The site on this flagellar protein poses a mixed chemical problem. Along a largely helical stretch, leucines and a methionine sit among aspartates, glutamines, a histidine and a lysine. A binder has to cover greasy surface without stripping water from the neighboring polar groups and leaving them unpaired. The binder here is a nanobody, and each chain is numbered sequentially, without an antibody numbering scheme. All structures and effects on binding come from computation, and none is measured.

Target sequence: MARKFMNAQPQVKCEYMTPMEVVMSYQALLEHSNQMLANVRNEDWDALIETEVNYVREVERLSQHEPHVQLDDDQQLQKLQLLHKIMDQDREIRERLIARRAKLEETLLSMQKKQKLEHSYRN

Starting nanobody: EVQLVESGGGLVQTGDSLRLSCAASGSKEPIPIMAWFRQAPGKQRELVARVSRSGSTYYADFAKVRFTISRDTAKQTVYLQMSSLRPEDTAVYYCAVVTKTNGYWGQGTQVTVSS

Modelled complex:
Amino acid sequence: MARKFMNAQPQVKCEYMTPMEVVMSYQALLEHSNQMLANVRNEDWDALIETEVNYVREVERLSQHEPHVQLDDDQQLQKLQLLHKIMDQDREIRERLIARRAKLEETLLSMQKKQKLEHSYRN
Amino acid sequence: EVQLVESGGGLVQTGDSLRLSCAASGSKEPIPIMAWFRQAPGKQRELVARVSRSGSTYYADFAKVRFTISRDTAKQTVYLQMSSLRPEDTAVYYCAVVTKTNGYWGQGTQVTVSS
Repeated sequence: MARKFMNAQPQVKCEYMTPMEVVMSYQALLEHSNQMLANVRNEDWDALIETEVNYVREVERLSQHEPHVQLDDDQQLQKLQLLHKIMDQDREIRERLIARRAKLEETLLSMQKKQKLEHSYRN
Repeated sequence: EVQLVESGGGLVQTGDSLRLSCAASGSKEPIPIMAWFRQAPGKQRELVARVSRSGSTYYADFAKVRFTISRDTAKQTVYLQMSSLRPEDTAVYYCAVVTKTNGYWGQGTQVTVSS
């Protein structure tokens, strides 16, 4: 399938997702979110960055293709269930990242205050 | 296992308001998501709105201005307040409930909006 077509591209050739692929994409998002949560809980920040790249890539793919896909009734319930789980985990991940950032800033400020005090006494 | 009972549908005129209710019973676990869907004749069922246990809501574009979803967690009941109804809102409205393990549909309630 060509990556880039001008004006005559049929919908089938524009990387359309099937309904099953949409559900699978939400399942993949949940798997990435589980990995991100584990990374954050273990304070493995390098692994978190790698997992986040995959997560964002999948979100972008979904947002581009999902509007053109019609899910059946069971798939709509599956999507709702997956969305709930993803959103709950995203909330905890964000909360832990905010707390980590605040702790690092406090430590850095404390070090800066200590360095300024030491500079004053040297003179 | 989970039973859903919708009510509040009926025949109304363009511009009228309706309030739909859906009571969930028989759930042995918390209900994180309650939602309303609708299905017009010959069309696929589509999301109208959903609400989480914490009160977070999401609305389809057509519903954002004219409809309000809410829930009473103590009663395990979800509501859809529909205002400024139009003929294109004519559909069977389905309650949906999602638990940790399963999803459930109600039987549906007919809403008919005449000119």

At the start, the nanobody uses its framework as well as its loops. Framework F37 lies against target Q76 and L80, W105 against D73 and L77, and Q44 against Q70, while R45 forms a salt bridge with target D73. In CDR1, P32 and I33 meet target H84. In CDR3, V98 rests on target L80 and Q81, and the backbones of T99 and K100 hydrogen-bond to that glutamine. Each design is made from, and compared with, the best one so far, which I call the parent sequence. Substitutions are always in the nanobody.

The first design combines R53K in CDR2 with G103R in CDR3, and predicted binding is greatly improved. Glycine only grazes target L77, whereas arginine lies along L77, Q78 and Q81, hydrogen-bonds to Q81 and forms a salt bridge with D74. Nanobody F37 and A96 also settle against target L77, and R50 against target L80. Position 53 has no stable contact before or after, so R103, with its aliphatic stem and charged tip, is the likelier cause, though it is not tested alone. Both substitutions are carried forward.

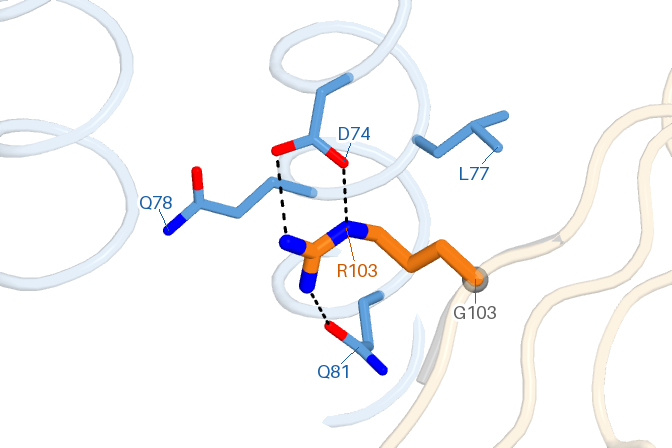
G103R beside target D74, L77, Q78 and Q81, with the old residue in gray, the new one in orange and the target's residues in blue. Each close-up shows one of several predicted models, with close polar atoms joined by dashes; the discussion ignores those that don't recur across predictions.

V98P with R103N is computed to be strongly unfavorable. The nanobody can no longer be placed reliably, so any explanation rests on the parent's contacts. Asparagine is uncharged and probably too short to reach target D74, while proline constrains the backbone where valine covers target L77, L80 and Q81. The parent sequence stays.

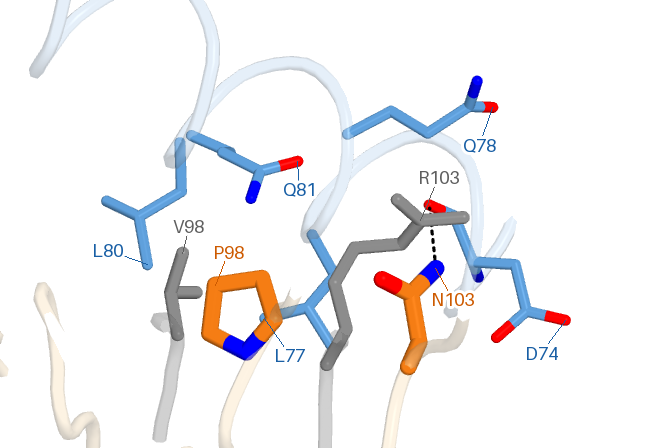
R103N and V98P with target D74, L77, Q78, L80 and Q81.

Pairing T101E with R103A sharply reduces predicted binding and leaves no dependable model of the complex. Alanine can supply neither the salt bridge to target D74 nor arginine's long packing surface. Nanobody T101 only brushes target Q81, but a new negative charge there may carry its own cost. Neither substitution is kept.

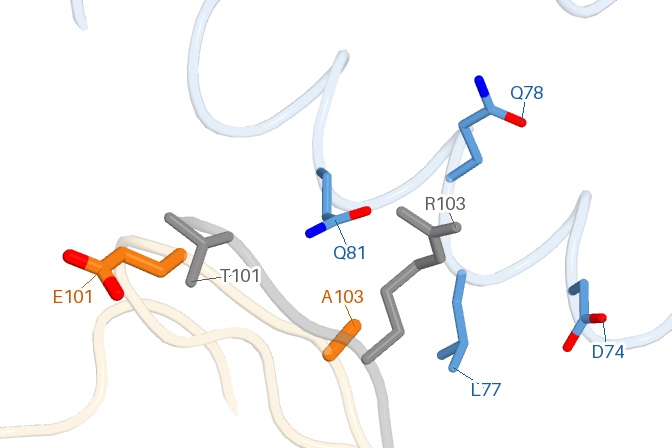
R103A and T101E near target D74, L77, Q78 and Q81.

The next design carries R50I and R103K, and is computed to be highly unfavorable, with an uncertain binding mode. Lysine keeps the charge but lacks the flat guanidinium group, whose several donors may let arginine engage target D74 and Q81 together. However, R50I also replaces a residue that rests on target L80, so this does not prove lysine inadequate. The design is dropped.

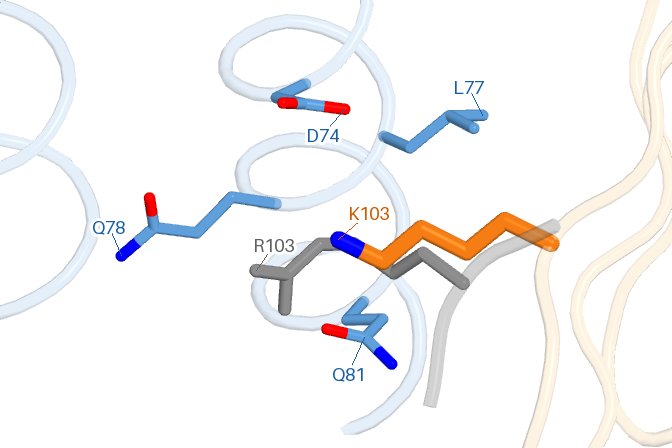
R103K alongside target D74, L77, Q78 and Q81.

With P32G alone, in CDR1, predicted binding is improved. Proline sits against target H84, and glycine hardly reaches it. The packing of nanobody R50 on target L80 and of A96 on target L77 also fades, but nanobody K53 now forms a salt bridge with target D88. A more flexible CDR1 plausibly permits a small shift that brings those charges together. G32 enters the parent sequence.

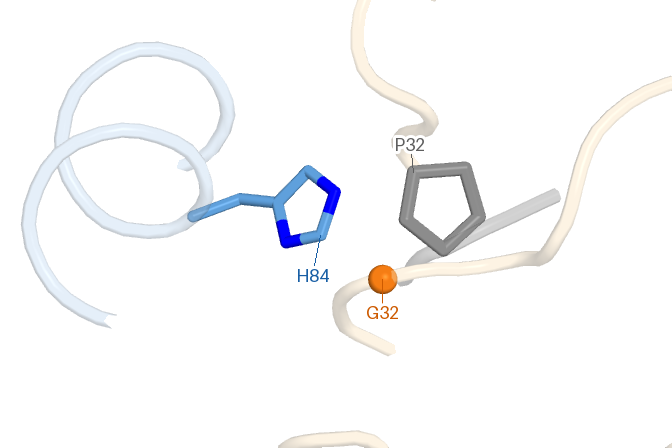
P32G next to target H84.

G32N together with S54L is computed to be strongly unfavorable and is not retained. In the parent, G32 only skims target H84 and S54 target R91, and the variant has no trustworthy placement, so the contacts explain little. Larger side chains may crowd this edge, or CDR1 may depend on glycine's backbone freedom.

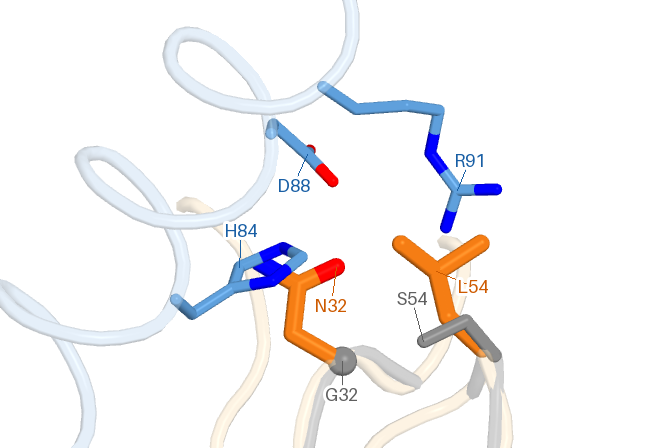
G32N and S54L superimposed on the parent's pose, with target H84, D88 and R91.

The combination of S54A and K100N is computed to be favorable. Alanine gives up serine's faint contact with target R91. In CDR3, K100 offers only a backbone hydrogen bond to target K85, whereas N100 keeps that bond, adds a backbone bond to target Q81 and hydrogen-bonds to H84. A short, neutral amide may suit this spot better than a positive charge near a target lysine, although the share due to S54A cannot be separated. Both substitutions join the parent sequence.

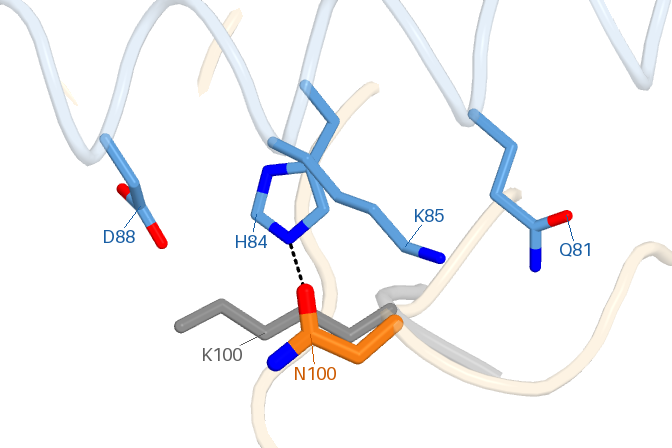
K100N among target Q81, H84, K85 and D88.

N102D leaves predicted binding essentially unchanged. Either residue hydrogen-bonds to target Q81 through its backbone, which probably explains why an acid can replace the amide. Nanobody R103 loses its packing against Q81 at no evident cost. The parent keeps N102.

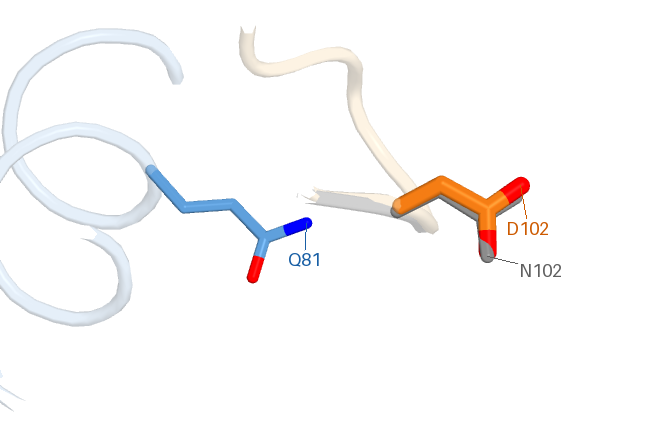
N102D beside target Q81.

K28T, in CDR1, is computed to be about neutral. Neither lysine nor threonine holds a contact with the target. Elsewhere, nanobody Q44 trades a hydrogen bond to target Q70 for one to the backbone of L71, apparently an even exchange. The substitution is not adopted.

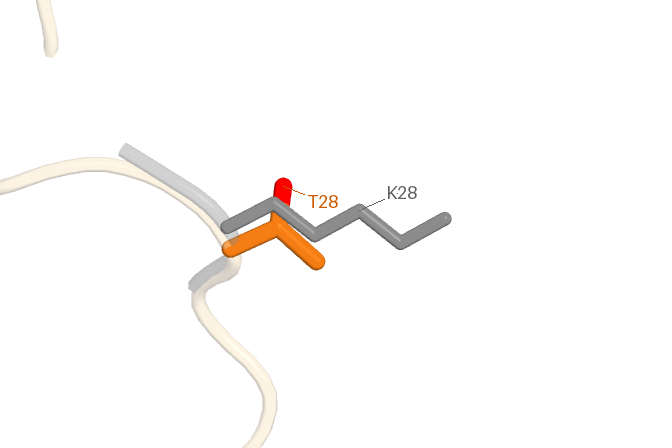
K28T, with no target residue near enough to be drawn.

When G32P is combined with T101I, predicted binding is greatly reduced. Proline regains its contact with target H84, and position 101 remains at the fringe of target Q81. Meanwhile nanobody V98 comes off target L80, and N100 loses its hydrogen bonds to target H84 and K85. Proline may favor a seating that is less suited to CDR3, which would fit the earlier gain from P32G, but the isoleucine could contribute too. The parent sequence stands.

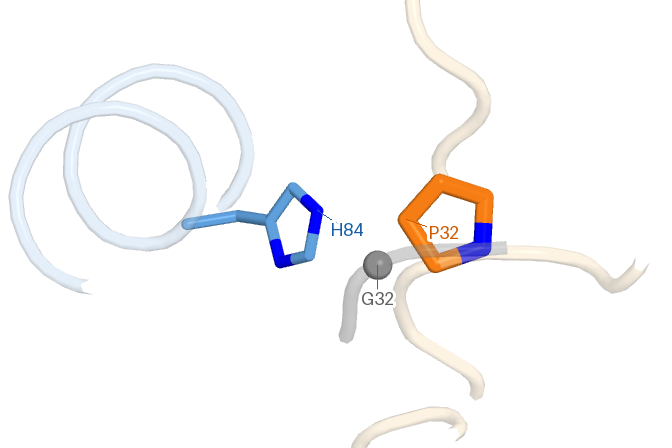
G32P with target H84.

A96P with Y104I is computed to be very unfavorable, and the nanobody's position becomes uncertain. Both original residues make only glancing contact with target L77, so lost packing hardly accounts for the result. They flank the base of CDR3, where a proline in particular could disturb the strand pairing that supports the loop. Both substitutions are discarded.

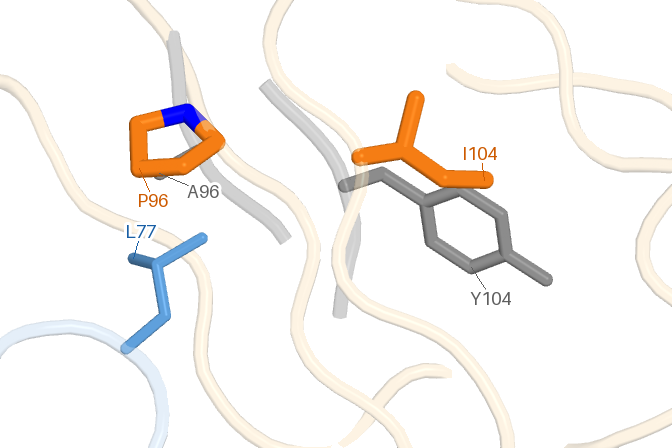
A96P and Y104I overlaid on the parent's pose, with target L77.

In CDR2, R50K plus S52N reduces predicted binding by a wide margin, and the parent is retained. R50 lightly touches target L80, L83 and M87, and S52 just reaches M87. These slight contacts do not explain so large an effect from conservative substitutions, and the variant gives no reliable complex to inspect.

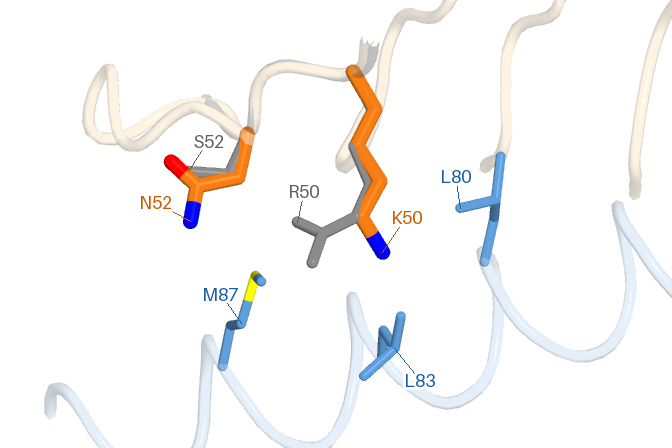
R50K and S52N placed on the parent's pose, with target L80, L83 and M87.

A design bearing K53R and R103I is computed to be strongly unfavorable and is set aside, with no well-defined docking. Both positions form salt bridges in the parent, K53 with target D88 and R103 with target D74. Arginine could in principle preserve the former, but isoleucine cannot make the latter or hydrogen-bond to target Q81 through its side chain, so I suspect R103I more.

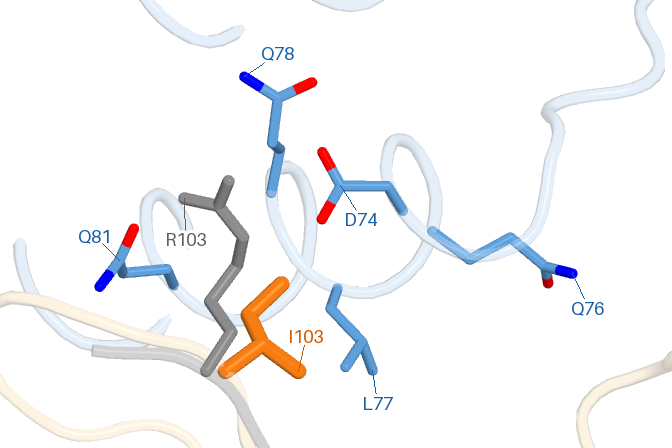
R103I mapped onto the parent's pose, with target D74, Q76, L77, Q78 and Q81.

With I33F and A35L, predicted binding is much reduced. Nanobody I33 already fits against target L80, L83 and H84, and A35 lies at the margin of L80. Both replacements are hydrophobic but bulkier, so they may overfill the space, though the modelled complex is too uncertain to confirm a clash. Neither goes forward.

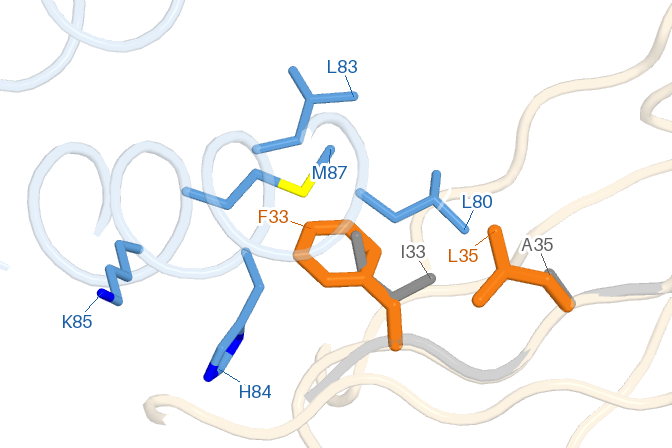
I33F and A35L set on the parent's pose, with target L80, L83, H84, K85 and M87.

N100Q paired with R103L is computed to be highly unfavorable, and no credible placement emerges. Glutamine's extra methylene may carry the amide out of register with target H84. Leucine might still cover target L77, but its side chain offers no polar partner to D74 or Q81. The parent sequence is kept.

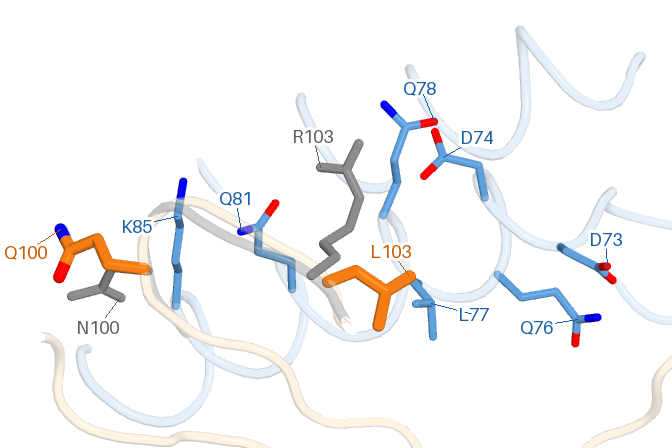
N100Q and R103L on the parent's pose, with target D73, D74, Q76, L77, Q78, Q81 and K85.

Introducing K53L and T99A greatly reduces predicted binding and leaves the binding mode unresolved. Leucine cannot replace lysine in the salt bridge with target D88. Nanobody T99 bonds to target Q81 through its backbone, which alanine could also do, although the threonine side chain may help shape the loop. This pair is also left behind.

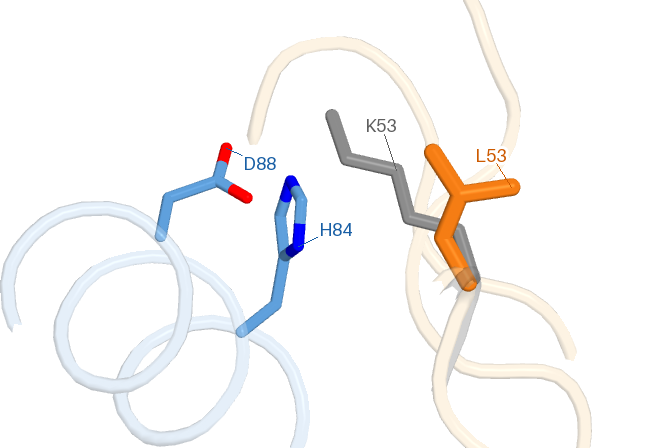
K53L superimposed on the parent's pose, with target H84 and D88.

G32P with A96V is computed to be strongly unfavorable, so the parent sequence remains. G32 and A96 only graze target H84 and L77, respectively, and the variant cannot be docked with confidence. Proline may again restrict CDR1, and a branched valine may crowd the base of CDR3, but their effects cannot be told apart.

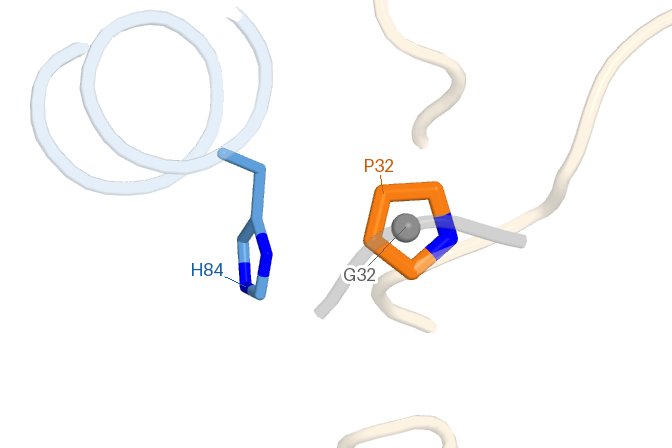
G32P shown beside target H84.

The best design overall is the one that adds S54A and K100N to R53K, G103R and P32G. Its predicted binding is greatly improved over the start, and its interface is modelled with confidence.

Final nanobody: EVQLVESGGGLVQTGDSLRLSCAASGSKEPIGIMAWFRQAPGKQRELVARVSKAGSTYYADFAKVRFTISRDTAKQTVYLQMSSLRPEDTAVYYCAVVTNTNRYWGQGTQVTVSS

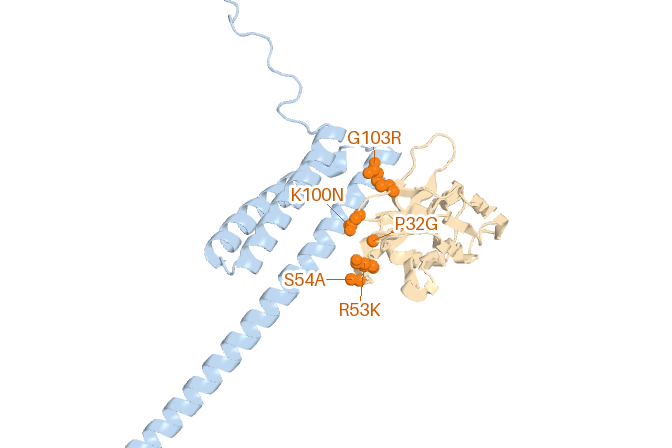
The whole final complex, with the target in pale blue, the nanobody in pale orange and the side chains that differ from the start as orange spheres.

The predictions favor a binder that covers the helix's leucines and places positive charges by the aspartates at either end. Nanobody I33, F37, V98 and W105 provide aliphatic and aromatic cover for target L77, L80 and L83. At one end, R45 and R103 pair with target D73 and D74, with Q44 hydrogen-bonding to nearby target Q70. At the other, K53 pairs with target D88. Arginine appears especially suited to position 103 because it supplies packing, charge and hydrogen bonding together. The framework residues are never substituted, so their importance is inferred from contacts alone.

Between those ends, the models favor satisfying target Q81 with the CDR3 backbone at positions 99, 100 and 102, and having a short amide at 100 that reaches target H84. They prefer glycine to proline at nanobody position 32, even though glycine touches less of the target, and they tolerate threonine at 28 and aspartate at 102.

The changes to avoid, by these predictions, are replacing R103, removing the charge at 53, adding bulk at 33 and 35, altering R50 and S52 together, and putting proline at 32, 96 or 98. Apart from proline at 32, each of these cautions comes only from paired substitutions, so it applies more firmly to the pair than to either residue alone.